# Antibody Fv variants against a Nudix hydrolase domain-containing protein

A tyrosine in a glutamate-rich loop is the most distinctive residue of this site on a Nudix hydrolase domain-containing protein from the Terrabacteria group. The site also takes in a highly charged helical face and short stretches of strand.

Target sequence: MEVKFYSLSDETRVSCRDMNYGRPFSCQTVEEQVLKFAVIISRADGKWVFCKHKDRNTYEVPGGHREENESILETAKRELYEETGAIEYDLRPVCVYSVIGRTRVNQTGEETFGMLYYAEIRKFEQELYSEIEKVELFEELPEAWTYPDIQPLLIREYLRREARY

Starting Fv: VH: QVQLVQSGAEVKKPGASVKVSCKAFGYTSTTAISHWVRQAPGQGLEWVGWIGLHKGATRYAQKFQGRVTMTRDTSISTAYMELSRLRSDDTAVYYCARPSILISPSAFYYWGQGTMVTVSS VL: DIQMTQSPSSVSASVGDRVTIACQASQSISNYLNWYQQRPGKAPQLLIYKASNLHSGVPSRFSGSGSGTDFTLTINSLQPEDFATYYCQQMLYRPITFGGGTKLEIK

Predicted structure:
Amino acid sequence: MEVKFYSLSDETRVSCRDMNYGRPFSCQTVEEQVLKFAVIISRADGKWVFCKHKDRNTYEVPGGHREENESILETAKRELYEETGAIEYDLRPVCVYSVIGRTRVNQTGEETFGMLYYAEIRKFEQELYSEIEKVELFEELPEAWTYPDIQPLLIREYLRREARY
Amino acid sequence: QVQLVQSGAEVKKPGASVKVSCKAFGYTSTTAISHWVRQAPGQGLEWVGWIGLHKGATRYAQKFQGRVTMTRDTSISTAYMELSRLRSDDTAVYYCARPSILISPSAFYYWGQGTMVTVSS
Amino acid sequence: DIQMTQSPSSVSASVGDRVTIACQASQSISNYLNWYQQRPGKAPQLLIYKASNLHSGVPSRFSGSGSGTDFTLTINSLQPEDFATYYCQQMLYRPITFGGGTKLEIK
């Protein structure tokens, strides 16, 4: 399992510097059409926003697969609404990321690309429109993760970029 | 620019079932939740429930729980509402309605033309 | 459940008149209040969302105001096409609920 990160301002050019496997990734544009996932690191009232799936005792960051005829931004907005009930928020991109290796959501193990977002959520409606049982706000990050090999790394990279140094 | 087109009027006997369709045309990526609202003749609007078109999740108003089933066929951009064990007081126009994530997820931005369901002996 | 109370239930007015319709929620819904217009034989259409935002294409003679529990729809200089039924609605809480409607009739 490998997770790689790319700069938004240098997505095509920085991708050559962020390779994890010793060979440069081709210096080509990471086209929006190859982005399969949006993941939205979210905060509300100074706390981390996480989702609990009905069938699991673990927590995950809001997000999901891009549907046909969606932009990746539209995916992020749709998933945020469906999984958290968020109706008022500020949303910004953080970085492109990629994952190599077989997972629950990637059965081929081929490199797949996603967009990492940050959301500051101000208002939720009551309803959830997905398989999410509830939204929970954590003062500190949860210990039990649905995607322990991926999402903690996404949070860590977001925090490193917020520190700017 | 989304247009919702519903199936035609239905006349049913008490105890039967009815299945109403709602097909979406145009740019639908931001309207992935289909709500259903009904209006009995001369009456106000009453929410029936919703279906998520991508994941298939549903929520029904308590009054309809056990009698309504919502389904979808994403290959033809169509949502369905089936109401069983019909009674005369189920006579109403049934509307599909959708929010817009880009404009206001908290409002029904798009409406179908309505489907009249008449339940009479 | 959030009860939505509209008043009046009907109003008779002339072209050019100013009409005000009230909507009261049984508990605070902040500014998450919508107004719909329904012409006879037609589906409802969104008029105003989040209390005061005009939906695209809605004439500026329509305006909405209010927050919390008390909301108002105002129509300035009534036109013939404005004779319809108006509904307020909340969907911040579940179940989604509508006001009982206000029928605006030509005098």
């Amino acid at each position: 399992m490998e997770v790689k990160f790319y700069s938004l301002s240098d997505e095509t050019r920085v991708s050559c510097r962020d390779m994890n496997y010793g060979r440069p990734f081709s210096c080509q544009t990471v086209e929006e059409q190859v982005l399969k996932f949006a993941v939205i690191i979210s905060r509300a009232d100074g706390k981390w926003v996480f989702c609990k799936h009905k069938d699991r005792n673990t927590y995950e960051v809001p997000g999901g697969h891009r549907e046909e005829n969606e932009s990746i931004l539209e995916t992020a907005k749709r998933e945020l609404y469906e999984e958290t009930g968020a109706i008022e928020y500020d949303l910004r991109p953080v970085c492109v990321y990629s994952v190599i290796g077989r997972t629950r959501v990637n059965q081929t193990g081929e490199e797949t690309f996603g967009m990492l977002y940050y959301a500051e959520i101000r208002k939720f409606e009551q309803e959830l429109y997905s398989e999410i049982e509830k939204v929970e706000l954590f003062e500190e990050l949860p210990e039990a993760w649905t995607y322990p090999d991926i999402q903690p790394l996404l949070i860590r990279e977001y925090l490193r970029r917020e520190a700017r140094y | 620019q989304v247009q919702l087109v519903q199936s035609g009027a239905e006349v049913k006997k008490p105890g039967a079932s009815v299945k109403v369709s709602c097909k979406a045309f145009g740019y639908t990526s931001t309207t992935a939740i289909s709500h259903w609202v009904r209006q009995a003749p001369g009456q106000g609007l009453e929410w029936v429930g919703w279906i998520g078109l991508h994941k298939g999740a549903t929520r029904y108003a308590q009054k309809f729980q056990g009698r309504v089933t919502m389904t979808r066929d994403t290959s033809i951009s169509t949502a369905y509402m089936e109401l069983s064990r019909l009674r005369s007081d189920d006579t109403a126009v049934y509307y599909c309605a959708r929010p817009s994530i880009l404009i206001s997820p908290s409002a029904f931005y798009y409406w179908g033309q309505g489907t009249m369901v008449t339940v009479s002996s | 459940d959030i009860q939505m109370t509209q008043s009046p239930s009907s109003v008779s007015a002339s072209v050019g008149d100013r009409v005000t319709i009230a909507c009261q929620a049984s508990q605070s819904i902040s500014n998450y209040l919508n107004w719909y217009q329904q012409r006879p034989g037609k589906a409802p259409q969104l008029l105003i969302y989040k209390a005061s935002n005009l939906h695209s294409g809605v004439p500026s003679r329509f305006s909405g105001s209010g927050s919390g529990t008390d909301f108002t729809l105002t129509i300035n200089s009534l036109q013939p096409e404005d004779f319809a039924t108006y509904y307020c609605q909340q969907m911040l809480y579940r179940p989604i609920t509508f006001g009982g409607g206000t029928k605006l009739e030509i005098k």

Every statement about binding rests on a computed assessment of a modelled structure, and nothing here is measured. Antibody residues carry the prefix H: (heavy chain) or L: (light chain), and target residues have none. Numbering is sequential along each chain and follows no antibody scheme. Each candidate is built on and compared with the reference, the best design so far.

## H:Ile33Tyr

H:Ile33Tyr is expected to hurt binding. In the starting design, this CDR-H1 isoleucine lies against Glu82 of the helix and Tyr129 of the loop, spanning both parts of the site. The candidate cannot be placed reliably on the target, so its contacts are unknown, though a phenol ring may be too bulky here. The isoleucine stays.

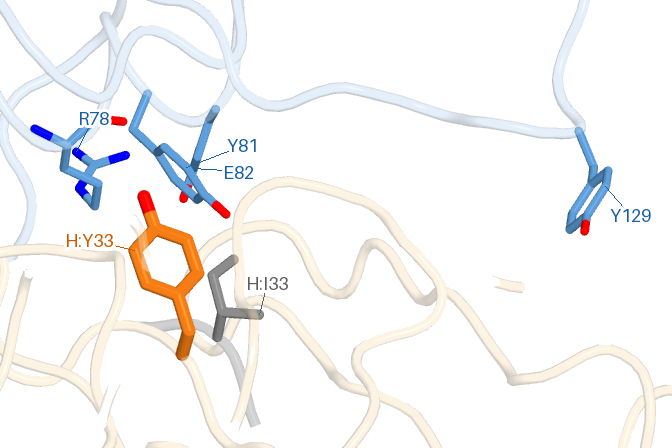
H:Ile33Tyr is shown with Arg78, Tyr81, Glu82 and Tyr129, with the old side chain in gray, the new one in orange and target residues in blue. In every panel, a dashed line is a polar contact in that particular model; the description keeps to bonds found in a majority of the models.

## H:Ile33Glu + H:Ala57Asn + L:Leu92Asn

Together, H:Ile33Glu + H:Ala57Asn + L:Leu92Asn are expected to hurt severely. Besides the H:Ile33 packing, the reference has H:Ala57 of CDR-H2 grazing Tyr129, while L:Leu92 of CDR-L3 rests on Lys123 and Glu125 and forms a backbone-to-backbone hydrogen bond with Gln126. No dependable arrangement emerges for the candidate. A carboxylate beside Glu82 and the loss of nonpolar surface are plausible costs, but neither can be singled out.

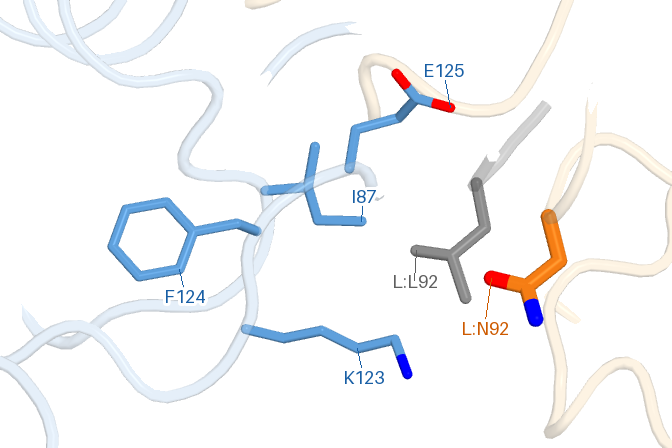
L:Leu92Asn is shown with Ile87, Lys123, Phe124 and Glu125.

## L:Tyr93Thr

The CDR-L3 mutation L:Tyr93Thr is expected to hurt greatly. The tyrosine only brushes Gln126, and the threonine's position is uncertain, so the contacts do not explain the size of the effect. The ring might support the loop that presents L:Leu92 and L:Arg94 to the target.

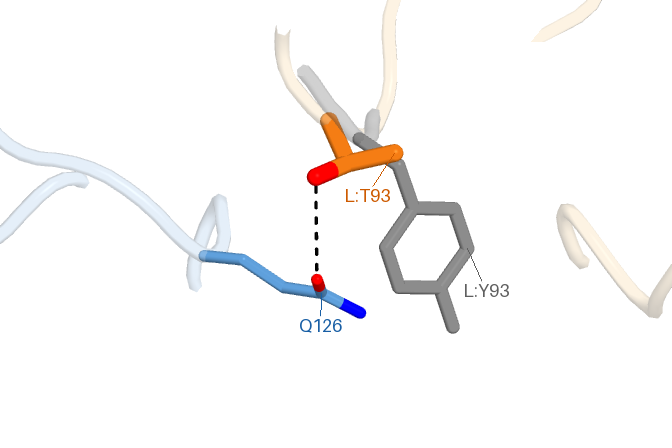
L:Tyr93Thr appears beside Gln126.

## H:His54Lys

With H:His54Lys, predicted binding suffers badly. The CDR-H2 histidine sits against Glu67 and Arg78, whereas the lysine candidate has no trustworthy binding geometry. Lysine could in principle pair with the glutamate, but it would also add positive charge near Arg78, which already has H:Lys55 close by. A flat, largely neutral ring may suit this spot better.

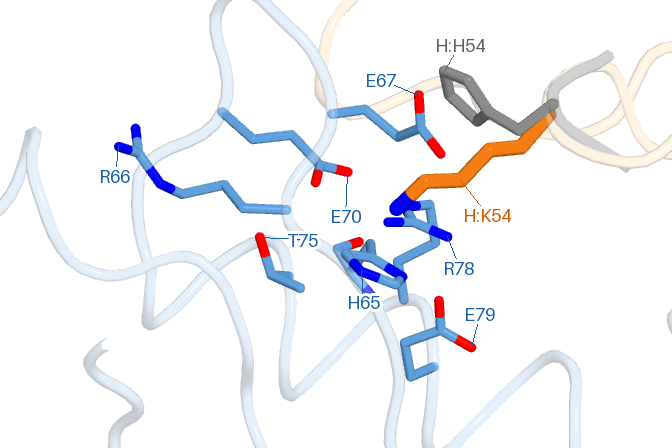
H:His54Lys is laid onto the reference pose, with nearby residues including Glu67, Glu70, Arg78 and Glu79.

## H:Arg59His

H:Arg59His, also in CDR-H2, is expected to hurt by a wide margin. The arginine lies along Glu127 and forms a salt bridge with it. The modelled complex with histidine is too uncertain to read, but a shorter, mostly uncharged side chain probably cannot maintain that pairing. The starting design remains the reference.

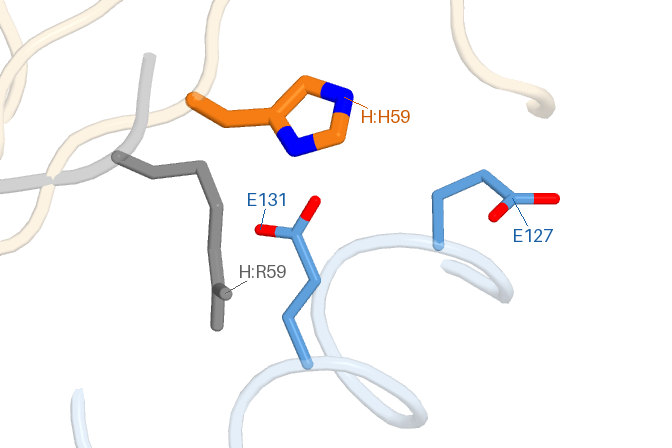
H:Arg59His is drawn with Glu127 and Glu131.

## H:Ala32Ser

In CDR-H1, H:Ala32Ser is expected to help. Alanine scarcely reaches Arg78 and Glu82, while serine settles against Arg78 and hydrogen-bonds to Glu82. The hydroxyl appears to give the helix carboxylate a partner with little added bulk. This candidate becomes the reference.

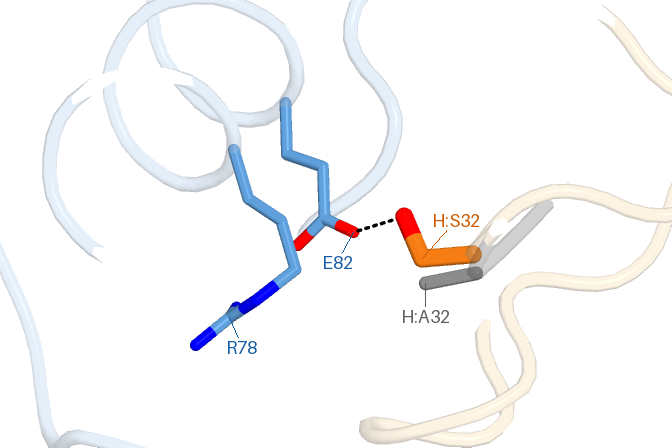
H:Ala32Ser appears with Arg78 and Glu82.

## H:Ile33Phe

H:Ile33Phe is expected to hurt substantially. The isoleucine's fit against Glu82 and Tyr129 gives way to a complex with no reliable placement. Since phenylalanine lacks the hydroxyl of tyrosine and also fares poorly, the aromatic ring itself is the likelier problem. The mutation is not kept.

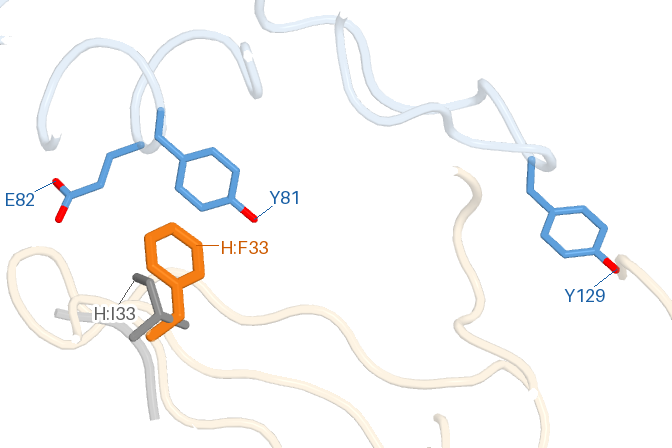
H:Ile33Phe is shown among Tyr81, Glu82 and Tyr129.

## H:Gly52Asn

Adding a side chain through H:Gly52Asn is expected to help. The CDR-H2 glycine has no persistent contact with the target, whereas asparagine hydrogen-bonds to Glu82 and to the backbone of Tyr129, linking helix and loop.

Contacts around Glu74 also shift: H:Leu102 now rests on it, H:Tyr27 loses its packing and hydrogen bond there, and H:Ser29 loses its hydrogen bond. The new central link seems to outweigh these losses. The reference now carries H:Ser32 and H:Asn52.

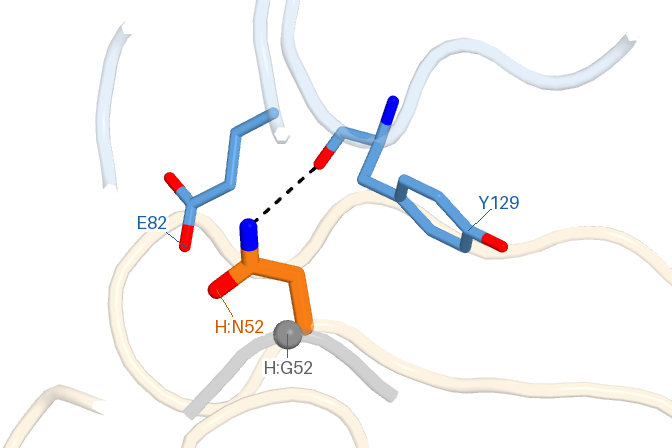
H:Gly52Asn is drawn with Glu82 and Tyr129.

## H:Thr58Ser

Little change is expected from H:Thr58Ser. Neither side chain at this CDR-H2 position engages the target consistently. Elsewhere, H:Ile33 trades Glu82 for Tyr81 and H:Lys55 gains packing against Glu82, while H:Ser29 no longer rests on Glu70 and H:Ser32 loses its hydrogen bond to Glu82. These shifts apparently balance, and the reference is unchanged.

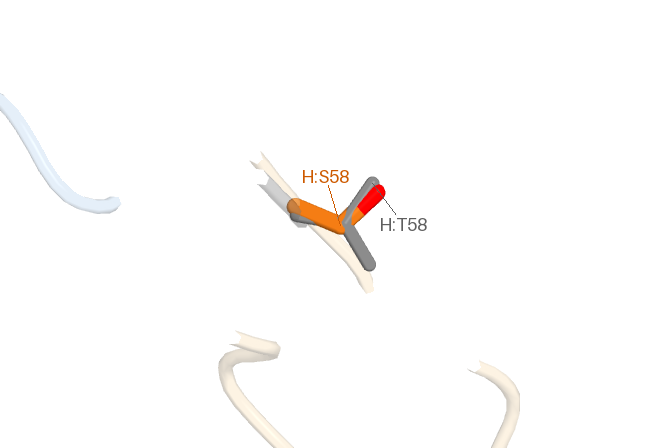
H:Thr58Ser is shown with no target residue close enough to draw.

## H:Trp50Ser

H:Trp50Ser is expected to hurt sharply. This CDR-H2 tryptophan covers Glu127, Leu128 and Tyr129 and donates a hydrogen bond to Glu127. The serine candidate yields no credible docking geometry. So small a side chain presumably cannot replace the broad indole surface against the loop, and tryptophan is retained.

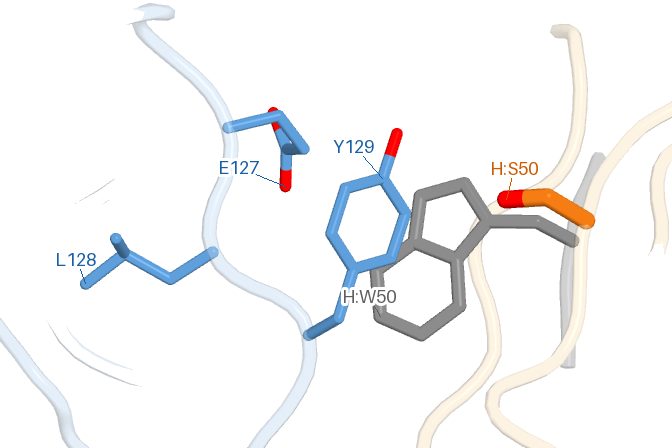
H:Trp50Ser appears alongside Glu127, Leu128 and Tyr129.

## L:Asn31Ser

L:Asn31Ser is expected to be roughly neutral. Neither asparagine nor serine makes lasting contact from this CDR-L1 position, which fits its tolerance of a swap between small polar residues. The reference keeps asparagine.

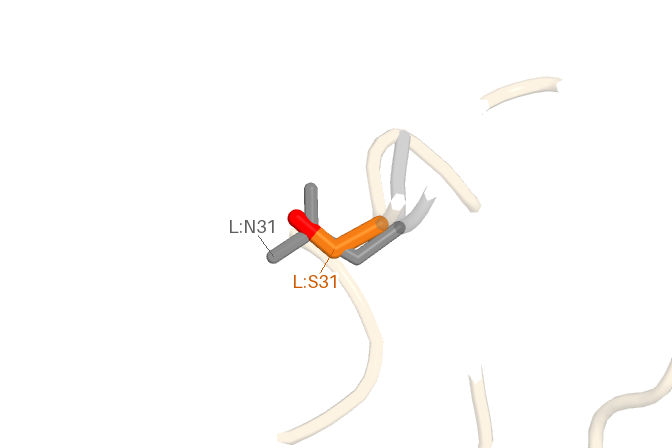
L:Asn31Ser is shown without target residues, as none lies near enough.

## H:Ser106Thr

In CDR-H3, H:Ser106Thr is expected neither to help nor to hurt. Serine lightly touches Ile87 and Glu125, and threonine, with its extra methyl group, packs against Ile87. Meanwhile, packing is lost between H:Ser29 and Glu70 and between H:Ile33 and Glu82, perhaps cancelling any gain. Serine stays.

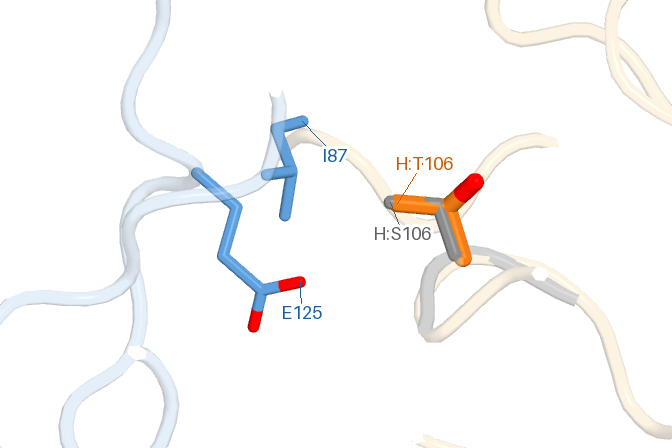
H:Ser106Thr is drawn with Ile87 and Glu125.

## H:Ser106Phe

At the same position, H:Ser106Phe is expected to hurt markedly and is not carried forward. Like threonine, phenylalanine replaces the serine's glancing contacts with packing against Ile87, so that contact does not explain the difference. The ring may crowd neighbouring loops or sit poorly near the charge of Glu125.

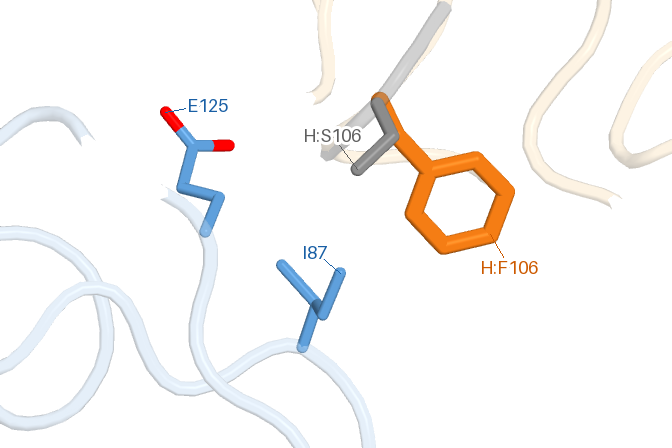
H:Ser106Phe is drawn with Ile87 and Glu125.

## H:Ile33Met

A large loss of binding is expected from H:Ile33Met. Methionine keeps the contact with Tyr129 but not with Glu82. In addition, H:Trp50 parts from Leu128 and H:Ala57 from Ser130, suggesting that the longer side chain disturbs the seating of the target loop. Taken with the aromatic candidates, this points to a need for isoleucine's compact, branched shape, which the reference retains.

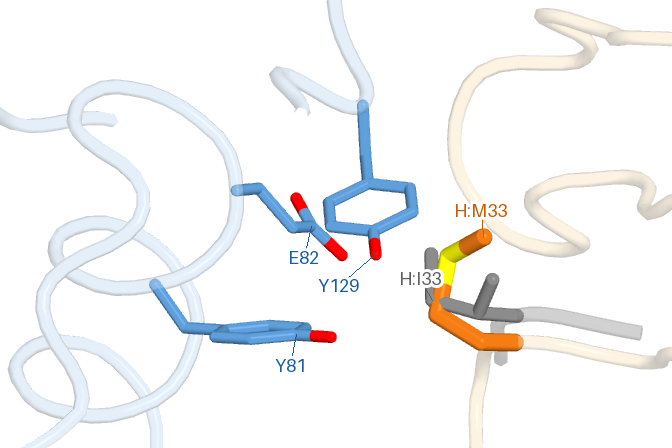
H:Ile33Met is shown among Tyr81, Glu82 and Tyr129.

## H:Thr58Ser + L:Asn31Ser + L:Met91Arg

The combination H:Thr58Ser + L:Asn31Ser + L:Met91Arg is expected to help, and all three mutations enter the reference. Both serines, like the residues they replace, lack stable target contacts. In CDR-L3, methionine only skims Glu125, whereas arginine forms a salt bridge with it and hydrogen-bonds to Tyr81 and Tyr129.

Around it, H:Ile33 moves from Glu82 to Tyr81, H:His35 meets Tyr129, and L:Tyr32 gains packing against Glu88. L:Tyr93 leaves Gln126, and L:Arg94 gives up its own salt bridge to Glu125. Because each serine mutation is about neutral alone, the arginine is the probable source of the gain, although it is not tested separately.

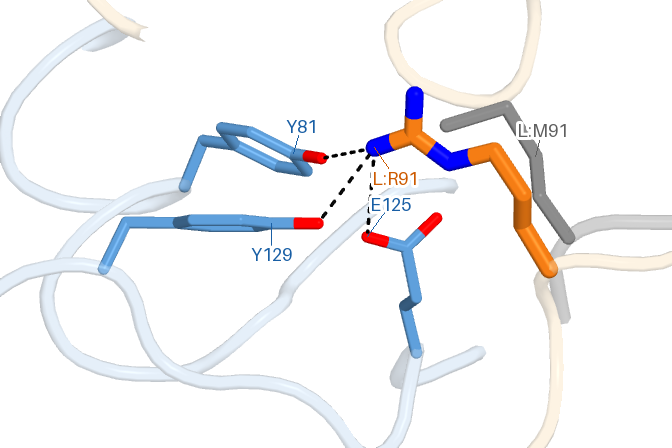
L:Met91Arg appears with Tyr81, Glu125 and Tyr129.

## H:Ala32Ser + H:Gly52Asn + H:Thr58Ser + L:Asn31Ser + L:Met91Arg

The highest-ranked design of the series carries these five mutations. It is predicted to bind far better than the starting Fv, and its interface is modelled with confidence.

Final Fv: VH: QVQLVQSGAEVKKPGASVKVSCKAFGYTSTTSISHWVRQAPGQGLEWVGWINLHKGASRYAQKFQGRVTMTRDTSISTAYMELSRLRSDDTAVYYCARPSILISPSAFYYWGQGTMVTVSS VL: DIQMTQSPSSVSASVGDRVTIACQASQSISSYLNWYQQRPGKAPQLLIYKASNLHSGVPSRFSGSGSGTDFTLTINSLQPEDFATYYCQQRLYRPITFGGGTKLEIK

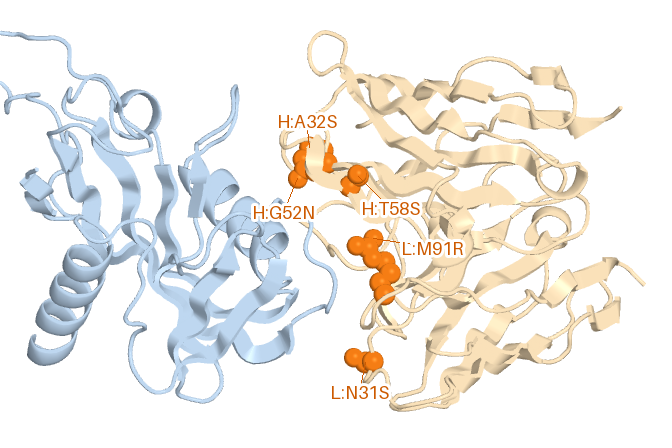
The whole final complex is shown with the target in pale blue, the antibody in pale orange and the side chains that differ from the start as orange spheres.

The predictions favor a binder that holds the helix and the Tyr129 loop together. Packing comes from a compact branched residue at H:33 and a broad indole at H:50, while an amide at H:52 and an arginine at L:91 hydrogen-bond to both elements. A small hydroxyl is favored at H:32, although its bond to Glu82 does not persist in the final model.

Around this centre, the models pair acidic residues with long basic side chains: H:Lys55 with Glu79, Glu82 and Glu83, H:Arg59 and L:Arg94 with Glu127, L:Arg91 with Glu125, and L:Lys50 with Glu88. Nonpolar H:Ile101, H:Leu102 and H:Pro105 cover the helix, and L:Tyr32 and L:Leu92 cover the strand residues.

Serine is tolerated at H:58 and L:31, as is threonine at H:106. The predictions argue against aromatic residues or methionine at H:33, a large ring at H:106, and smaller replacements for H:Trp50, H:Arg59 or L:Tyr93. Even on this acidic surface, they favor positive charge only in particular places, and prefer histidine to lysine at H:54.